# Antibody interface review: a Mycobacterium DUF4178 protein

The target is a DUF4178 domain-containing protein from Mycobacterium.

Target sequence: MRGSVTFREGPFVWWEHLLEGGDQPIWFSVEEDDGRLELAMWITRKDVPLRPGDPYVVDGAMFHETERGRASYTTEGTTGLPAGGEMEFVDCTNEDETVLLSFERWAPDMPWEVSTGKAVSPGELTVYAAPPPSPA

Starting Fv, with heavy (HC) and light (LC) chains each numbered sequentially: VH: QVQLQQSAAELARPGASVKMSCKASGYTFTDFAMHWIKQRPGQGLEWIGYISPENGVTEYNQKFRDKTTLTADKSSSTAYMQLSSLTSEDSAVYYCARKLVRRSFLLYWGQGTLVTVSA VL: QAVVTQESALTTSPGETVTLTCRSSTGAVGEDYWANWVQEKPDHLFTGLIGGNSNRLPGVPARFSGSLIGDKAALTITGAQTEDEAIYFCALYARRLRVFGGGTKLTVL

In silico complex, binder last:
């Protein structure tokens, strides 16, 4: 695990962790809800030139918005993001909710970042285990 | 398209038990908890509890803890609610419902199952 | 324990703008709780409208909007229509809190 982001919006908190591996970075999102860990893996899509409000067609699939909002965030480790601030997001899913699409803007003057993702079950977590981060 | 199809109306006697179902389609059943809500005529909505099909975890509103049992069957994508020791206070419409996303609340609703308890 | 309060009834006319509110007896919507809005029509037909205070469900008419006004949640119907006559419930929620309001009966005459 290379870095982490903690998000806060109203009564809710969630995390994204940057994993170092393979040929491209992978983000791993974590939120606890209704007695389970909601987990997803995300890939940044620099090949997708969409913005919030466009028709959402990615990889031949149609997506619809499920949520948008603003969150405060703080970072730890090496993420390439600001140390903290307020970010904007728009989250989408396809018709059967098997693929996720997210737009994130980490400051008002930064461009939107697009990511695609998929849910991961807790039983699959063992393949993503990494050494604990060193104490600060 | 997320759909929640509930079982037919139930007519029961006081002291009996009923078990109703909620069949989910249009999404991965284990990705979301299934919540249950009670509505008595002319009254508001009461949250009963949820079950997470992924791991079987449940949480109940304290008022319903001794009244209800929530279960789920992953293979049929079906959630169940059993009401025990029925009284006239249990006559109501019962809904299954799902959150839209984890940071929203119940926005996908089943059509309801009417339970009538009469002597 | 939080009590969620809504207007019991409101009356409007076709084409008018009407605002329904939802508040907690403790805490503030937006900071301590978020709000959902659902519509109930005859015969026990529930339709989700708004989640996360202001996020409209796909397919919900644009005349429905959610917002925060002070420490309350608000559902605004801009240009009400006769088919909007219904009972509107809010729910206030957080990670372990799930409380419905009593519902607002909206009459469109």
């Amino acid at each position: 695990m290379r870095g982490s982001v903690t998000f806060r919006e109203g009564p809710f908190v969630w995390w994204e962790h940057l994993l170092e591996g393979g040929d491209q970075p992978i983000w791993f999102s974590v939120e606890e809800d209704d007695g389970r860990l909601e987990l997803a893996m995300w890939i940044t899509r620099k090949d997708v030139p969409l913005r919030p409000g466009d028709p959402y067609v990615v990889d031949g699939a149609m997506f619809h918005e499920t949520e948008r909002g603003r969150a405060s965030y703080t970072t730890e480790g090496t993420t390439g993001l600001p140390a903290g601030g307020e970010m904007e997001f728009v989250d989408c899913t396809n018709e059967d909710e098997t693929v996720l699409l997210s737009f994130e803007r980490w400051a008002p003057d930064m461009p939107w970042e697009v990511s695609t993702g998929k849910a991961v079950s807790p039983g699959e977590l063992t393949v993503y285990a990494a050494p604990p981060p060193s104490p600060a | 398209q997320v759909q929640l199809q509930q079982s037919a109306a139930e007519l029961a006697r006081p002291g009996a038990s009923v078990k109703m179902s909620c069949k989910a389609s249009g999404y991965t059943f284990t990705d979301f908890a299934m919540h249950w809500i009670k509505q008595r005529p002319g009254q508001g909505l009461e949250w009963i509890g949820y079950i997470s099909p992924e791991n079987g975890v449940t949480e109940y509103n304290q008022k319903f803890r001794d009244k209800t049992t929530l279960t789920a069957d992953k293979s049929s994508s079906t959630a169940y609610m059993q009401l025990s020791s029925l009284t006239s206070e249990d006559s109501a419409v019962y809904y299954c419902a799902r959150k839209l996303v984890r940071r929203s609340f119940l926005l996908y609703w089943g059509q309801g199952t009417l339970v009538t308890v009469s002597a | 324990q939080a009590v969620v309060t809504q207007e019991s009834a409101l009356t409007t006319s076709p084409g008018e703008t009407v605002t329904l509110t939802c508040r907690s007896s403790t805490g503030a919507v937006g900071e301590d709780y978020w709000a959902n809005w659902v519509q109930e029509k005859p015969d026990h037909l529930f339709t989700g409208l708004i989640g996360g205070n202001s996020n409209r469900l796909p397919g919900v008419p644009a005349r429905f909007s959610g917002s925060l006004i002070g420490d309350k949640a608000a559902l605004t119907i801009t240009g009400a229509q006769t088919e909007d006559e219904a009972i509107y419930f809010c729910a206030l929620y957080a990670r372990r809190l799930r409380v419905f309001g009593g519902g607002t009966k909206l009459t469109v005459l």

All structures and binding outcomes here are computed predictions, with no affinity measurements behind them.

## CDR-H3 and the acidic patch

In step 1, the binder bearing HC G26R, E54Y and R102K is predicted to fall far below the baseline, the best design so far. Originally, HC R102 forms salt bridges with target E31 and E38, HC E54 pairs with target R36, and HC G26 grazes target E95 and D96. Tyrosine gives up a charge and lysine offers fewer hydrogen bonds than arginine, but the variant cannot be placed reliably on the target, so the cause is unresolved.

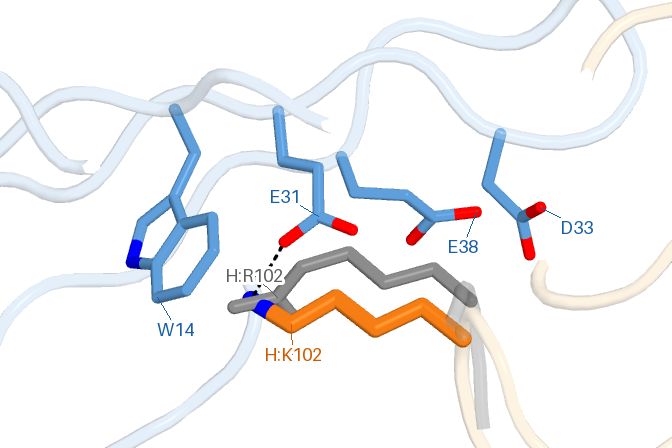
HC R102K near target E31, D33 and E38, with the old side chain gray, the new one orange and target residues blue. In every panel, a dashed line is a polar contact in that particular model; the text follows the consensus of the predictions, so the two can differ.

If HC R102T is made alone in step 2, binding is likely to be poorer. Threonine still lies against target E31 and D33 and hydrogen-bonds to E38, but both salt bridges go. Nearby, HC V101 leaves target E67 and LC A94 leaves target P11. In this background, the new bonds, including one from LC Y93 to target D33, apparently fail to compensate.

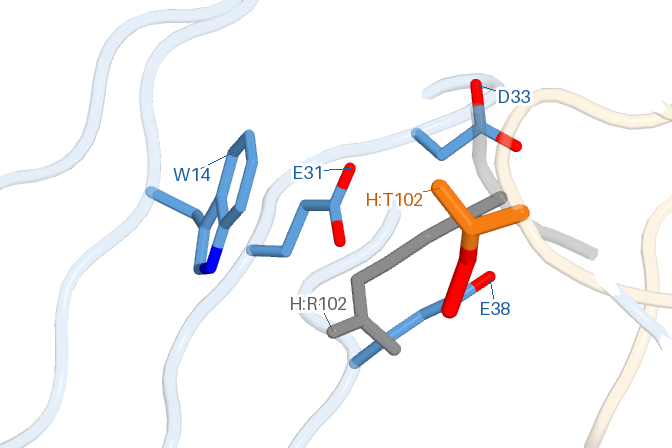
HC R102T beside target E31, D33 and E38.

Once HC G26H, A33I and R103Y are made in step 3, the binder is expected to grip far more loosely. HC A33 normally sits against target D34, while HC R103 lies on target F12 and W14 and pairs with E31, E67 and D91. Tyrosine cannot balance those acids, and isoleucine may crowd its site, though no dependable complex emerges to test either idea.

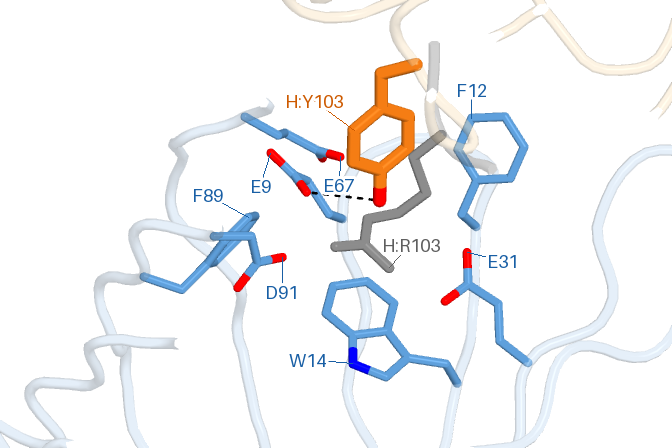
HC R103Y among target F12, W14, E31, E67 and D91.

## The light chain loops

In step 4, the binder bearing LC A94G is predicted to outperform the baseline, and it takes over that role. Alanine presses on target P11, whereas glycine only brushes P11 and F12. The contacts do not explain the gain, although extra backbone freedom might help CDR-L3 settle.

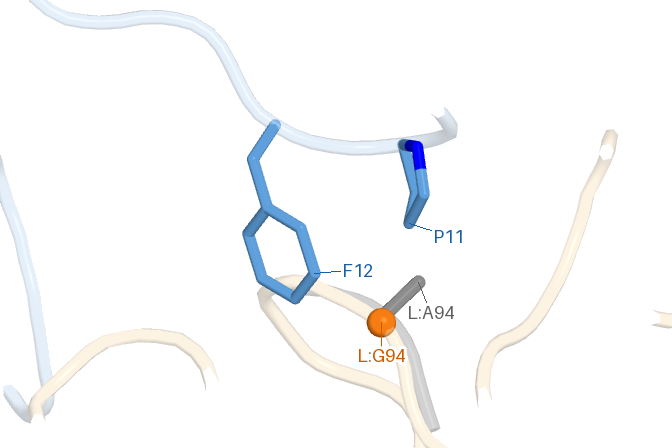
LC A94G next to target P11 and F12.

If HC Y27F, LC P58V and LC R98L are made in step 5, binding is likely to be much poorer. HC 27 remains marginal, and LC V58 meets target H64 as proline does. The clearest difference is that LC R98's salt bridge to target D34 vanishes, with leucine finding no lasting partner. That is the likeliest cause, though it is not isolated.

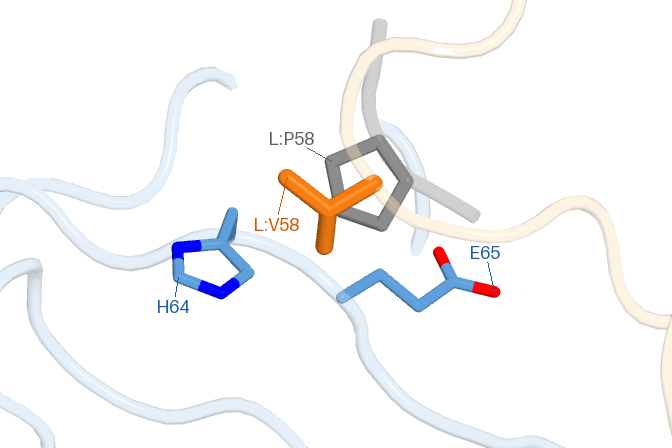
LC P58V by target H64 and E65.

Once LC W34I and R95K are made in step 6, the predicted grip is looser. The broad ring of LC W34 covers target E9 through F12, while isoleucine reaches only F12. LC 95 is peripheral with either side chain, so reduced coverage is the more plausible cause. HC R98 also loses its salt bridge to target E97.

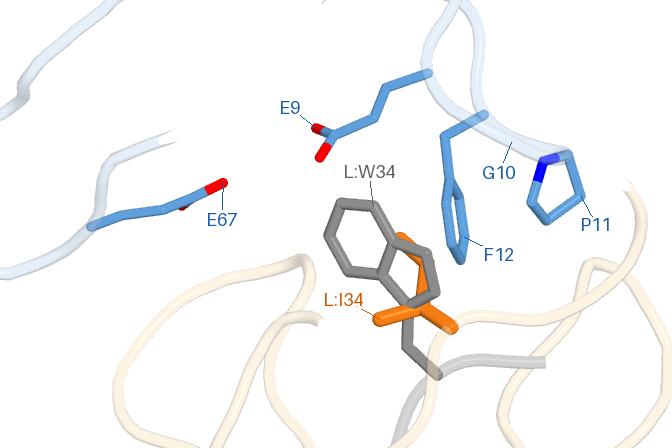
LC W34I facing target E9, G10, P11 and F12.

## CDR-H2 and the D34–R36 turn

In step 7, the binder bearing HC T28S, E54D and V101A is predicted to perform like the baseline, which stays in place. HC D54 preserves the salt bridge to target R36, HC A101 still meets target T66 and E67, and HC S28 gives up only glancing contacts. Shorter side chains seem tolerable here when the main interactions survive.

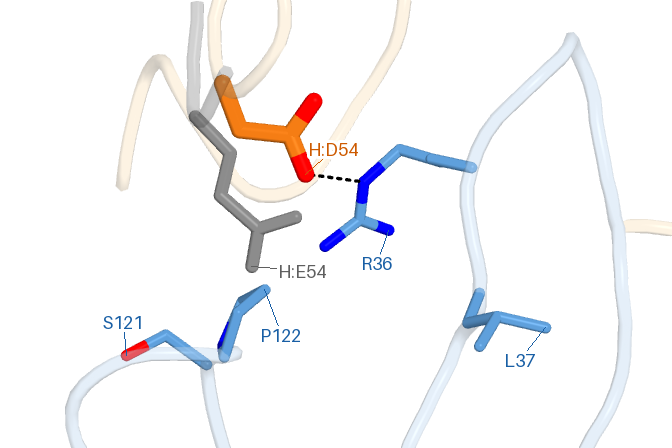
HC E54D near target R36, S121 and P122.

If HC G26H, N55S and R98P are made in step 8, binding is likely to be far poorer. The changes touch marginal HC G26, the hydrogen bond from HC N55 to the backbone of target G35, and the salt bridge from HC R98 to target E97. Proline removes that charge and could distort the base of CDR-H3, but the modelled complex is too uncertain to assign blame.

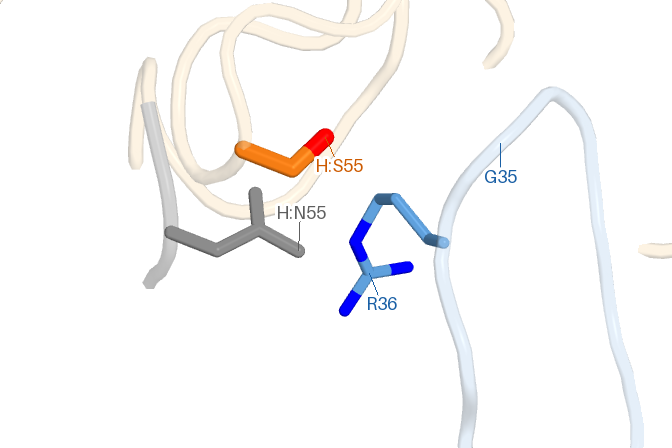
HC N55S beside target G35 and R36.

Once HC S52N is made in step 9, the binder should hold the target more loosely, according to the prediction. Serine only skims target D34 and R36, while asparagine bonds to the G35 backbone and leans on R36. These added contacts do not account for the decline. Burying a larger polar group in this turn may cost more than it returns.

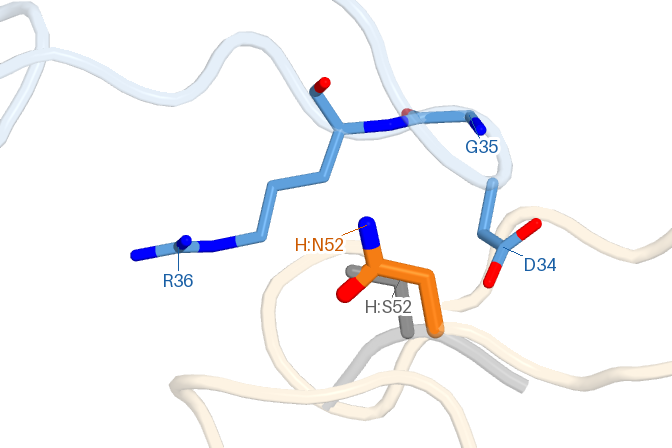
HC S52N at target D34, G35 and R36.

## HC 102 and its surroundings

In step 10, the binder bearing HC D31W, V57N and R102F is predicted to beat the baseline, and all three changes carry forward. HC W31 keeps the backbone hydrogen bond to target R36 and adds contact with A119. HC N57 turns a nonpolar contact with target G35 into a backbone hydrogen bond. HC F102 gives up the salt bridges but spreads over target F12 and W14, natural partners for a ring. Any of the three could contribute.

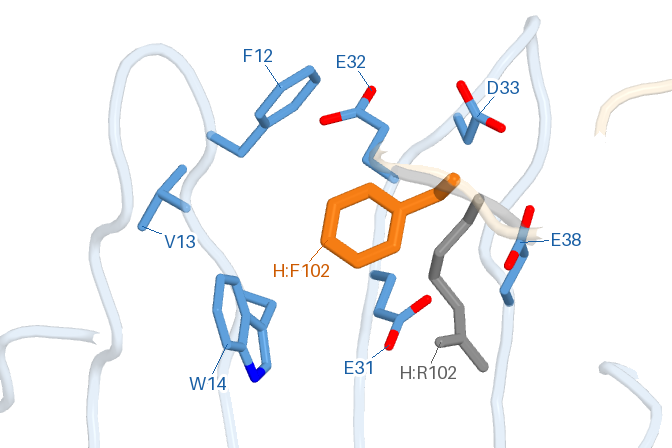
HC R102F among target F12, W14, E31 and D33.

If HC F32H and F102T are made in step 11, binding is likely to be better, so this becomes the baseline. HC H32 has less contact with target E97 than phenylalanine does. HC T102 leaves the target's aromatic residues and hydrogen-bonds to E38, while HC R103 regains the salt bridge to target E31 lost in step 10, at the expense of one to E9. Since threonine is unfavorable in step 2, either its value depends on the background or HC H32 supplies the gain.

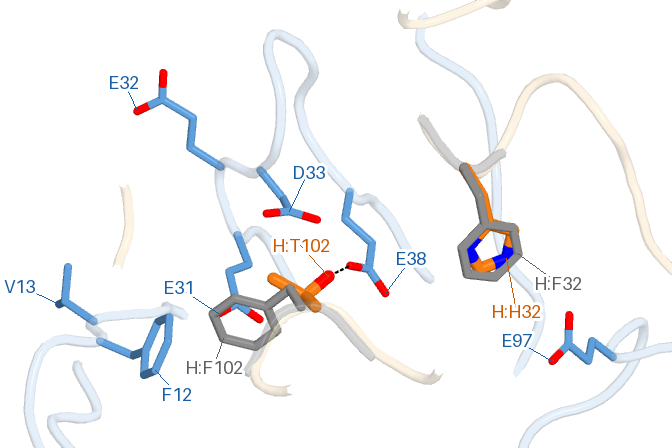
HC F102T and F32H with target F12, E31, D33, E38 and E97.

Once HC T102R and LC D32Y are made in step 12, a looser grip is expected. The restored arginine rests on target F12, E31 and D33 without recovering its original salt bridges, and the hydrogen bond to E38 goes. HC R103 again swaps target E31 for E9. LC Y32 contacts target G10 and P11, where aspartate just grazes P11. The arginine may be poorly paired here, but the two changes cannot be separated.

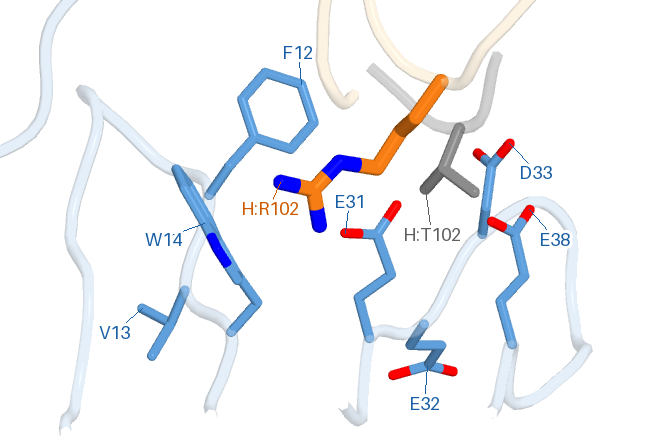
HC T102R near target F12, E31, D33 and E38.

In step 13, the binder bearing HC L107Y and LC R95K is predicted to match the baseline and is not kept. Neither residue at HC 107 engages the target consistently. LC R95, which by now has a salt bridge to target E32, gives way to a lysine that merely brushes it, suggesting that this pairing contributes little.

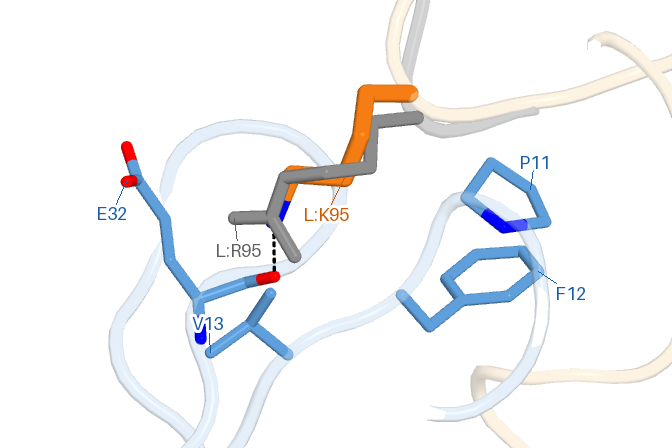
LC R95K by target P11, F12 and E32.

If HC R98K, HC T102G and LC Y93M are made in step 14, binding is likely to be much poorer. HC K98 keeps the salt bridge to target E97, and LC M93 still touches target F12. HC G102, however, loses threonine's packing and its bond to target E38, and HC V101 slips off target E67. A gap and a floppier CDR-H3 are plausible causes, though the other changes may share responsibility.

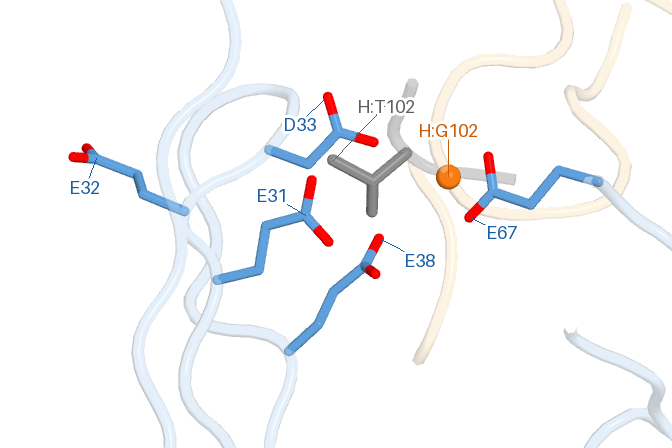
HC T102G opposite target E31, D33, E38 and E67.

Once HC N57P, HC T102L and LC N55D are made in step 15, the binder is predicted to grip far more loosely. HC P57 loses the hydrogen bond to target G35, as does its neighbor HC N55. HC L102 still meets target E31 and D33 but cannot bond to E38. LC D55 keeps asparagine's bond to the target R68 backbone while placing a negative charge beside E67. Each is a credible liability.

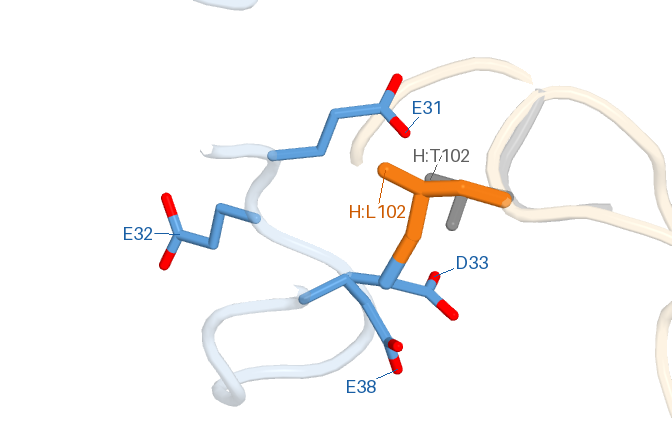
HC T102L against target E31, D33 and E38.

In step 16, the binder bearing LC R95K alone is predicted to perform like the baseline, which is retained. The salt bridge to target E32 disappears and lysine only skims P11, while HC W31 picks up target V120 and S121. This supports a minor role for the bridge and points toward LC W34I as the cause in step 6.

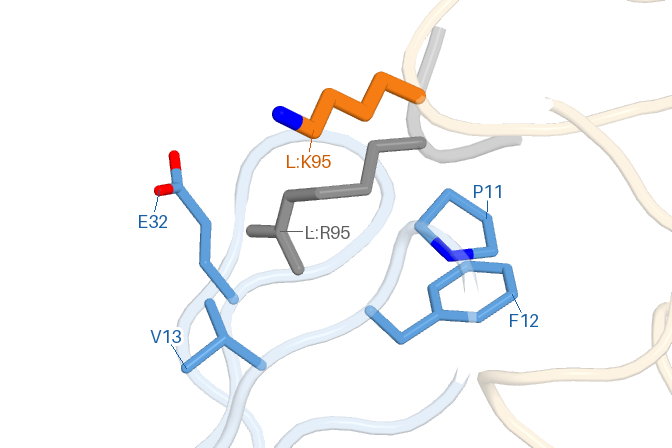
LC R95K alongside target P11, F12 and E32.

## The overall interface

The best design comes from step 11 and carries HC D31W, F32H, V57N and R102T with LC A94G. It is predicted to bind far better than the start, through a confidently modelled interface.

Final sequences: VH: QVQLQQSAAELARPGASVKMSCKASGYTFTWHAMHWIKQRPGQGLEWIGYISPENGNTEYNQKFRDKTTLTADKSSSTAYMQLSSLTSEDSAVYYCARKLVTRSFLLYWGQGTLVTVSA VL: QAVVTQESALTTSPGETVTLTCRSSTGAVGEDYWANWVQEKPDHLFTGLIGGNSNRLPGVPARFSGSLIGDKAALTITGAQTEDEAIYFCALYGRRLRVFGGGTKLTVL

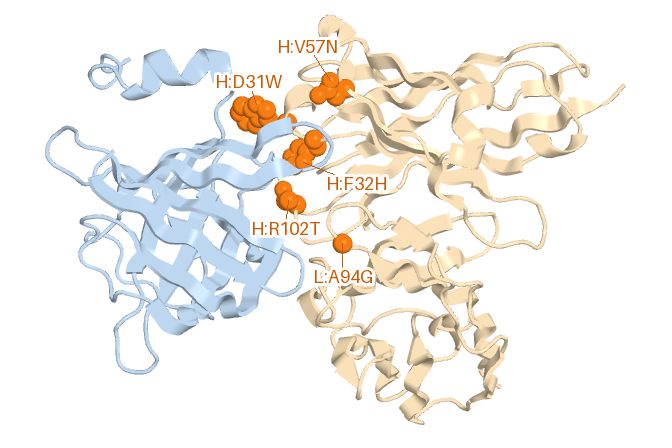
The final complex, with the target pale blue, the binder pale orange and side chains that differ from the start as orange spheres.

## What the target wants

The predictions favor positive charges with definite acidic partners: HC R103 for target E31, E67 and D91, HC K99 for target D33 and D34, LC R98 for target D34, and HC R98 for target E97. They also favor aromatic cover from LC W34 and Y93 around target F12.

At the target's D34–R36 turn, the preferred design has hydrogen-bonding side chains at HC 35, 50, 55 and 57, small residues at HC 33 and 52, and an acid at HC 54. Several of these are never varied, or varied only in groups, so their importance is inferred from contacts.

Glycine at LC 94 is the only isolated improvement. HC W31, H32 and N57 are best kept together with the small, polar HC T102, since the preference at 102 appears to depend on context. LC 95 accepts arginine or lysine.

The predictions argue against shrinking LC W34, enlarging HC S52 or neutralizing LC R98. More tentatively, they disfavor an acid at LC 55, glycine or leucine at HC 102, and proline at HC 57 or 98. Every variant replacing HC G26 also fares badly, though always alongside other changes.